An acidic, uneven protein surface is a difficult thing to recognize. Its carboxylates are well solvated and give up their water only for a good substitute, while the loops between them offer little more than backbone and small side chains. An acyl carrier protein from Actinomycetes posed this problem to an antibody Fv. All structures and effects described here came from computation, and none from experiment.

Target: MSSPPAEERVDRILAIARRILAEPGITADDELTEHGGTSLSIVRIVAETSRTLHLDINPRDLDGTVTVRNLARVATAAA

Starting Fv: VH: QVQLQESGPGLVAPSQSLSITCTVSGFSLTRYKVNWVRQPPGKGLEWLGMIAATGKTNYNSALKSRLSISKDNSKSQVFLKMNSLHTDDTARYYCARAVRAAPDYWGQGTTVTVSS VL: DIVLTQSPASLSASVGETVTITCRASGNIKGLVAWYQQKQGKSPQLLVYYANRLADGVPSRFSGSGSGTQYSLKINSLQPDDFGSYYCQHIGEISTFGGGTKLEIK

Numbering is sequential along each chain. Antibody residues are marked heavy-chain or light-chain, and unmarked residues belong to the target. The site comprised a loop from A22 to E31, the helical stretch T33 to H35, and a flank around T65 to R69. Each step was compared with the template, the best design up to that point.

The first step, heavy-chain A52Y/V99R, ranked better and became the template. In CDR-H2, alanine had only grazed D29, whereas tyrosine lay against both D29 and D30, and nearby heavy-chain K56 gained a salt bridge to D29, though close to the like-charged R69. In CDR-H3, arginine remained as marginal to E34 and H35 as valine had been. The ring's greater reach was a plausible cause, but the replacements were not tested separately.

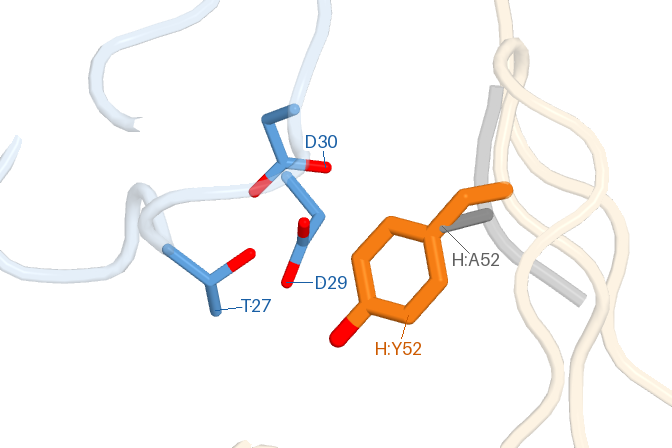
Heavy-chain A52Y beside T27, D29 and D30, with the old side chain gray, the new one orange and target residues blue. The close-ups each come from a single predicted structure, whose polar contacts are dashed; only those that persist from model to model count as bonds in the text.

With light-chain R53F, predicted affinity decreased. This CDR-L2 arginine had donated a hydrogen bond to the backbone of A22. Phenylalanine has no such donor and found no lasting contact in exchange.

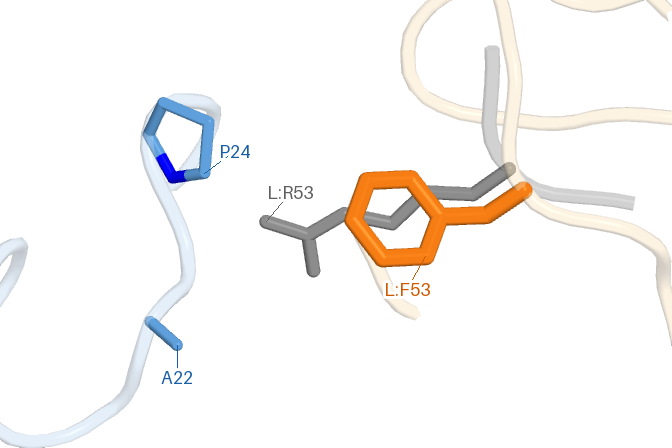
Light-chain R53F near A22 and P24.

Heavy-chain Y32P raised computed binding and was carried forward. The CDR-H1 tyrosine had both packed against and hydrogen-bonded to E34, and proline did neither. However, heavy-chain R100 now reached I26 and the backbone of target L32, while light-chain L32 added contact with G25. Removing the ring may have let the neighboring loops settle more favorably.

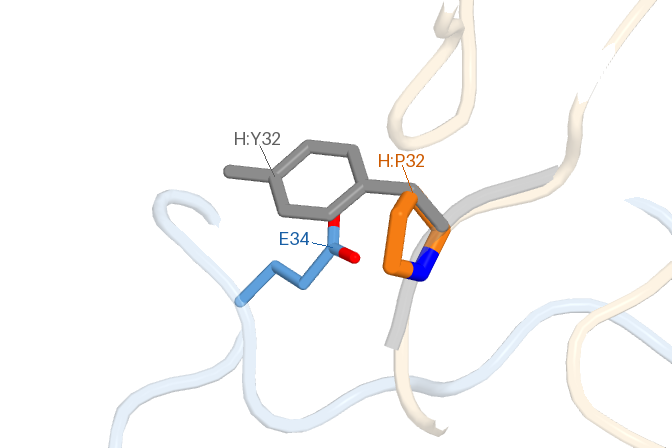
Heavy-chain Y32P near E34.

Light-chain L32H/E93R ranked far worse, and no reliable pose emerged. In the template, the CDR-L1 leucine covered P24 and G25, and the CDR-L3 glutamate rested against T27. A polar ring might suit that small nonpolar patch poorly, but the charge reversal could equally have been responsible.

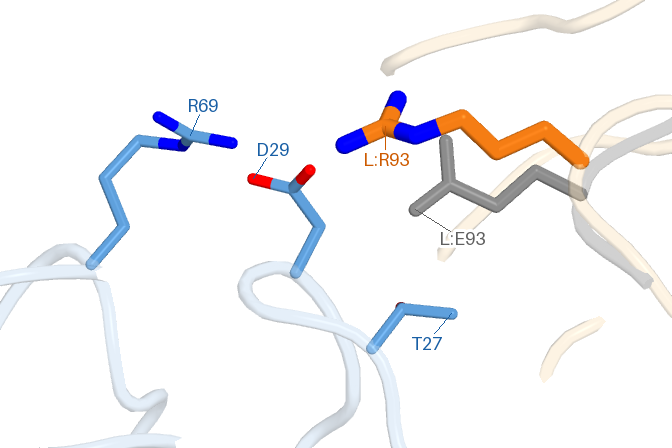
Light-chain E93R laid onto the earlier design's pose, with T27, D29 and R69.

Computed binding went down with heavy-chain R31K/T54S. Lysine kept arginine's contacts with E31 and E34 and hydrogen-bonded to T33, but serine, lacking threonine's methyl group, almost lost touch with T65. Heavy-chain R100 also let go of I26 and the target L32 backbone. New contacts elsewhere with E31 and H35 evidently did not compensate.

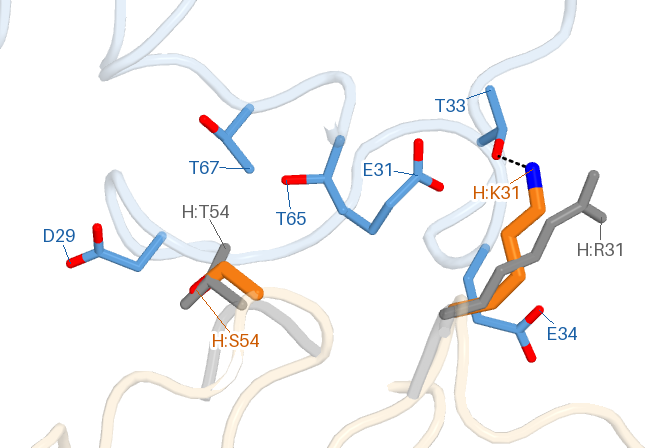
Heavy-chain R31K/T54S with D29, E31, T33, E34, T65 and T67.

Heavy-chain R99H/R100S lowered predicted affinity. The first position went from glancing contact to none that persisted. At the second, arginine had paired with E23, lain along I26 and E34, and bonded to the target backbone, whereas serine retained only a hydrogen bond to E23. The loss of length and charge there was the likelier explanation.

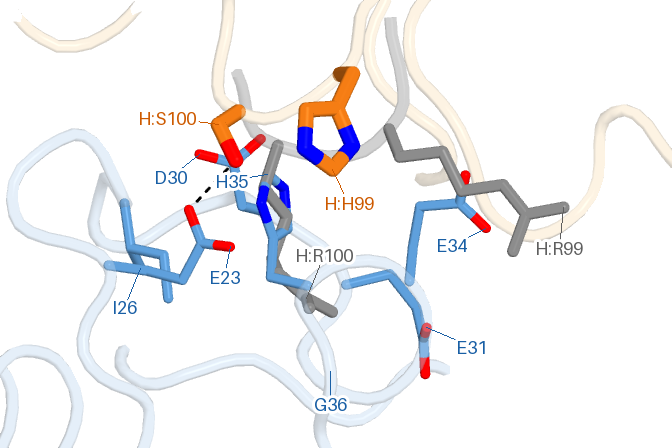
Heavy-chain R99H/R100S with E23, I26, D30, E31, E34, H35 and G36.

The next step, heavy-chain Y52S/R99V, ranked worse. The restored valine packed against E34, but serine scarcely reached D29 and left D30 uncovered, and the contacts gained with heavy-chain Y32P disappeared. This was consistent with a benefit from the large ring, although both positions had again changed together.

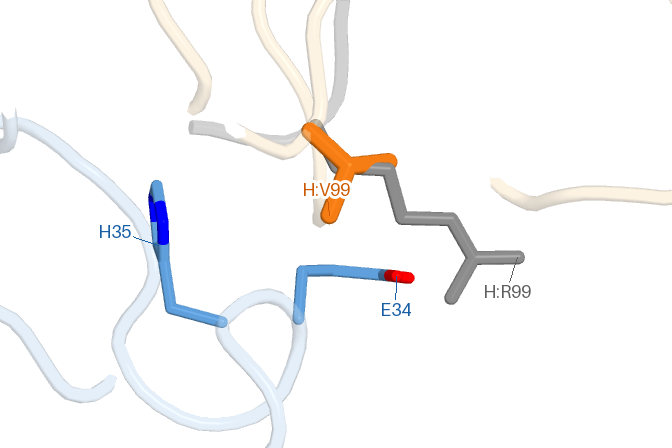
Heavy-chain R99V beside E34 and H35.

Predicted affinity increased with heavy-chain D104R and light-chain L32V, which together gave the new template. Valine still covered P24 and G25, and neither residue at the CDR-H3 position held any contact with the target. Around them, heavy-chain R97 formed a salt bridge with E34, heavy-chain P32 met E34, and heavy-chain R100 shifted from I26 to H35, while hydrogen bonds to the backbone of G25 and target L32 lapsed. Removing the aspartate may have freed heavy-chain R97 from an internal ion pair, but the valine's share was unknown.

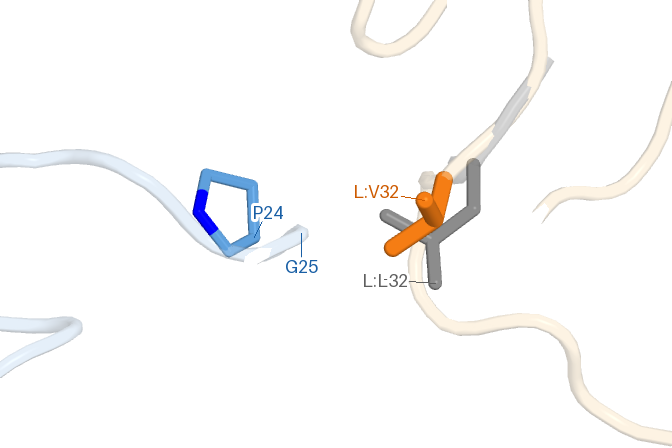
Light-chain L32V against P24 and G25.

Heavy-chain R31N with light-chain Y50R sent computed binding sharply down and left the pose uncertain. The template's arginine had lain across E31 and E34, while its CDR-L2 tyrosine packed along E23, P24 and G25 and hydrogen-bonded to E23 and H35. A positive charge placed near E23 apparently could not make up for the two side chains removed.

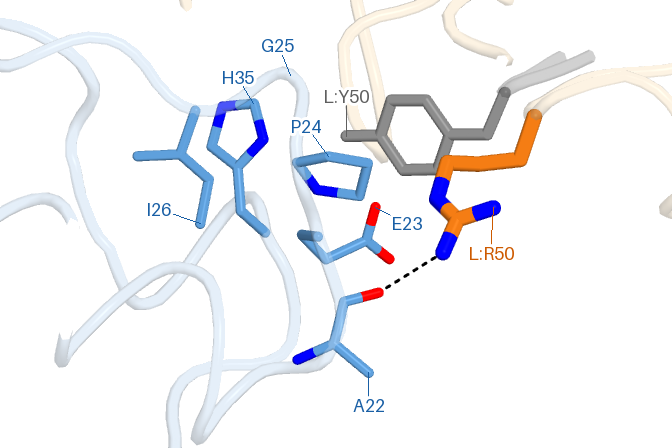
Light-chain Y50R with the A22 to I26 loop and H35.

Light-chain Y50W, made alone, ranked far worse. Tryptophan still touched E23 and P24, but lost G25 and both of tyrosine's hydrogen bonds. Heavy-chain A101 also left G25, and a salt bridge between light-chain R53 and E23 broke. Aromatic character was thus insufficient, and the bulkier ring probably disturbed its neighbors.

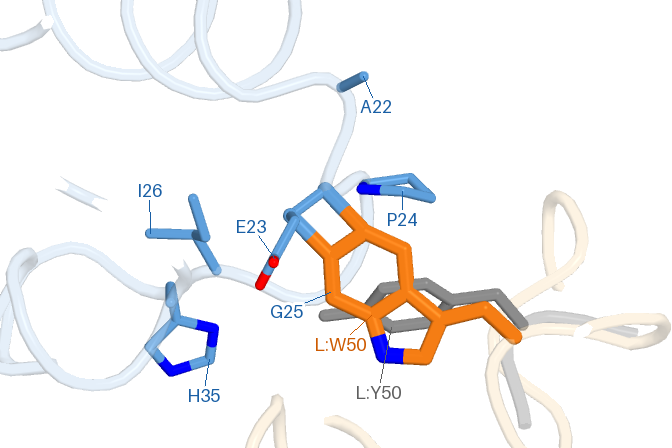
Light-chain Y50W with the A22 to I26 loop and H35.

Predicted affinity fell steeply with heavy-chain R31H and light-chain Y50P. Histidine hydrogen-bonded to E31 and stayed against E34, but proline kept only P24 of the tyrosine's partners. Light-chain Y49 stepped in at E23, yet the salt bridge from light-chain R53 was again lost. The missing phenol seemed the main liability.

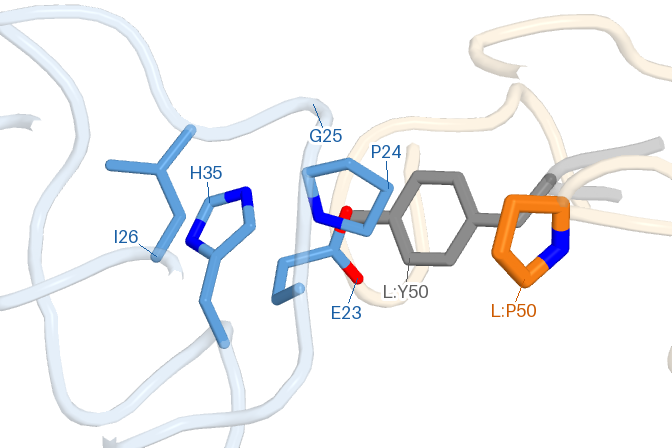
Light-chain Y50P with E23 to I26 and H35.

For light-chain V32M, computed binding went down. Methionine kept G25 but lost P24, and heavy-chain Y52 gave up its packing on D30 and a hydrogen bond to T27. The longer side chain may have shifted the Fv enough to loosen contacts across the interface.

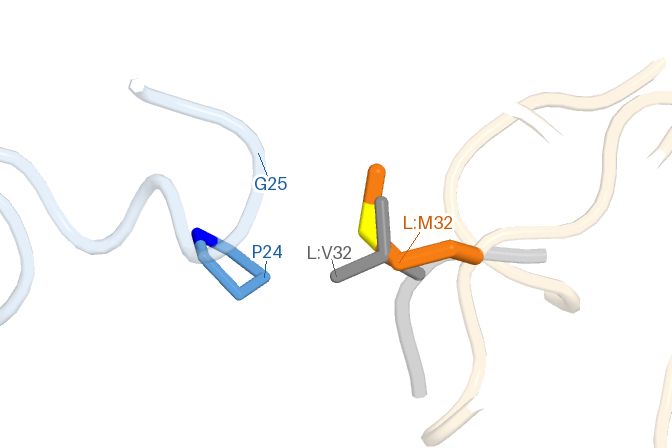
Light-chain V32M beside P24 and G25.

Heavy-chain R97H with light-chain V32H ranked far worse and could not be placed confidently. The replacements removed the arginine that paired with E34 and the valine covering P24 and G25. Both variants with histidine at this light-chain position had now fared badly, though each carried a second change.

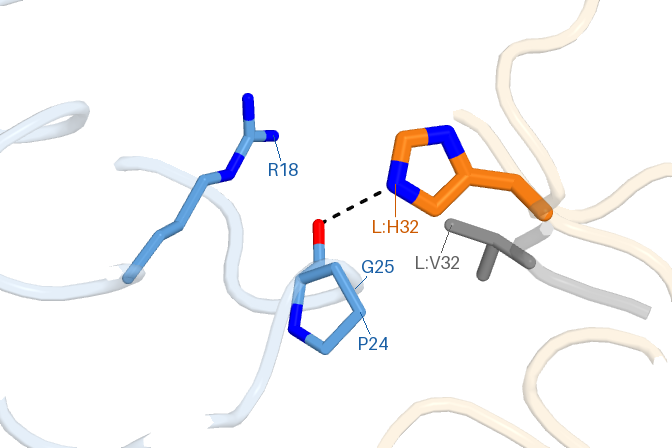
Light-chain V32H with R18, P24 and G25.

Heavy-chain R31K/P32S decreased predicted affinity. Serine exchanged proline's packing on E34 for a hydrogen bond, and lysine kept E31 but not E34. Heavy-chain R100 and light-chain Y50 both lost H35, and light-chain R53 lost its salt bridge to E23. As with the original tyrosine, a hydrogen bond to E34 from this position brought no evident advantage.

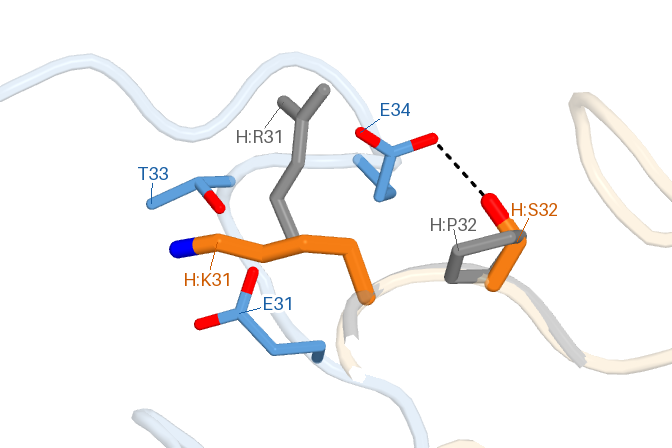
Heavy-chain R31K/P32S with E31, T33 and E34.

Computed binding was essentially unchanged by heavy-chain R31K/A101S, and the template stayed. Lysine preserved the contacts with E31 and E34 and added a salt bridge to E31, while serine traded alanine's packing on G25 for a hydrogen bond to its backbone. The two earlier declines involving this lysine may therefore have owed more to the accompanying replacements.

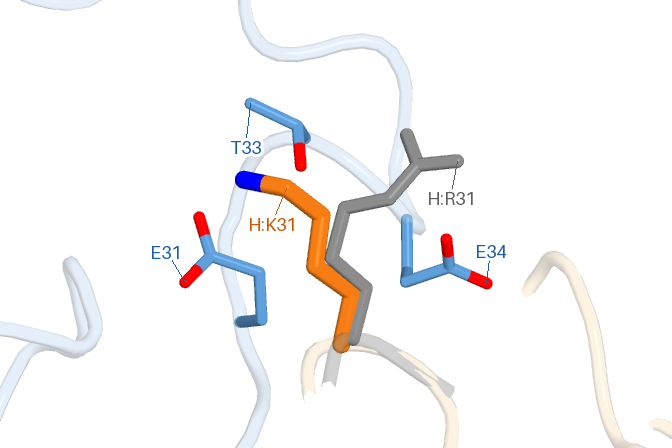
Heavy-chain R31K with E31, T33 and E34.

Heavy-chain Y52H with light-chain Y50F produced a large drop in predicted affinity and no trustworthy pose. Both tyrosines had combined packing with hydrogen bonding, the first to T27 and the second to E23 and H35. Histidine has a shorter reach and phenylalanine lacks the hydroxyl, so either replacement could have contributed.

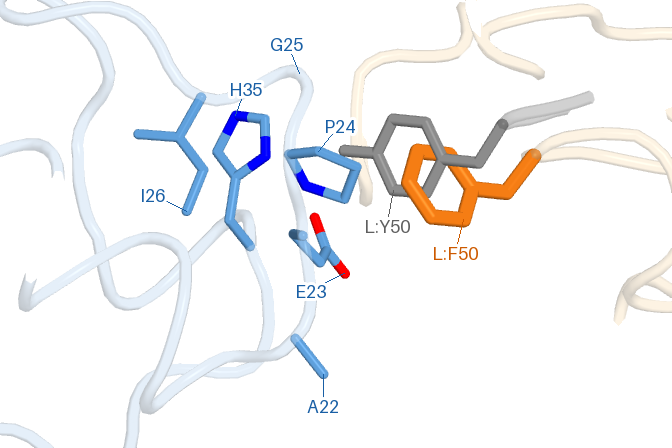
Light-chain Y50F with the A22 to I26 loop and H35.

The best design overall carried heavy-chain Y32P/A52Y/V99R/D104R and light-chain L32V. It ranked far better than the start, and its interface was predicted with confidence.

Final Fv: VH: QVQLQESGPGLVAPSQSLSITCTVSGFSLTRPKVNWVRQPPGKGLEWLGMIYATGKTNYNSALKSRLSISKDNSKSQVFLKMNSLHTDDTARYYCARARRAAPRYWGQGTTVTVSS VL: DIVLTQSPASLSASVGETVTITCRASGNIKGVVAWYQQKQGKSPQLLVYYANRLADGVPSRFSGSGSGTQYSLKINSLQPDDFGSYYCQHIGEISTFGGGTKLEIK

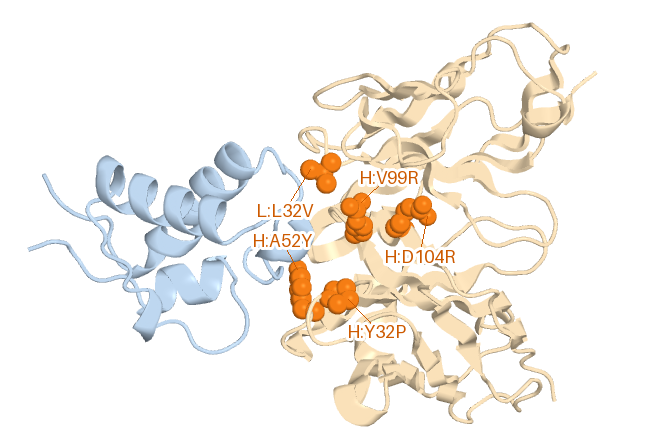
The final complex, with the target pale blue, the Fv pale orange and side chains that differ from the start as orange spheres.

The predictions favored long cationic side chains facing the target's carboxylates: heavy-chain R100 and light-chain R53 at E23, heavy-chain R97 at E34, and arginine or possibly lysine at heavy-chain position 31. Heavy-chain K33 and K56 paired with D30 and D29 but were never varied. Two tyrosines supplied both a flat face and a hydroxyl, heavy-chain Y52 at T27, D29 and D30, and light-chain Y50 at E23 to G25 and H35, where every variant ranked far worse. Compact, largely nonpolar residues suited the remaining spots: light-chain V32 over P24 and G25, heavy-chain P32 beside E34, and perhaps heavy-chain T54 against T65. The changes to avoid, by the same predictions, were added bulk against P24 and G25, loss of either tyrosine, and neutral residues in place of the arginines facing E23 and E34.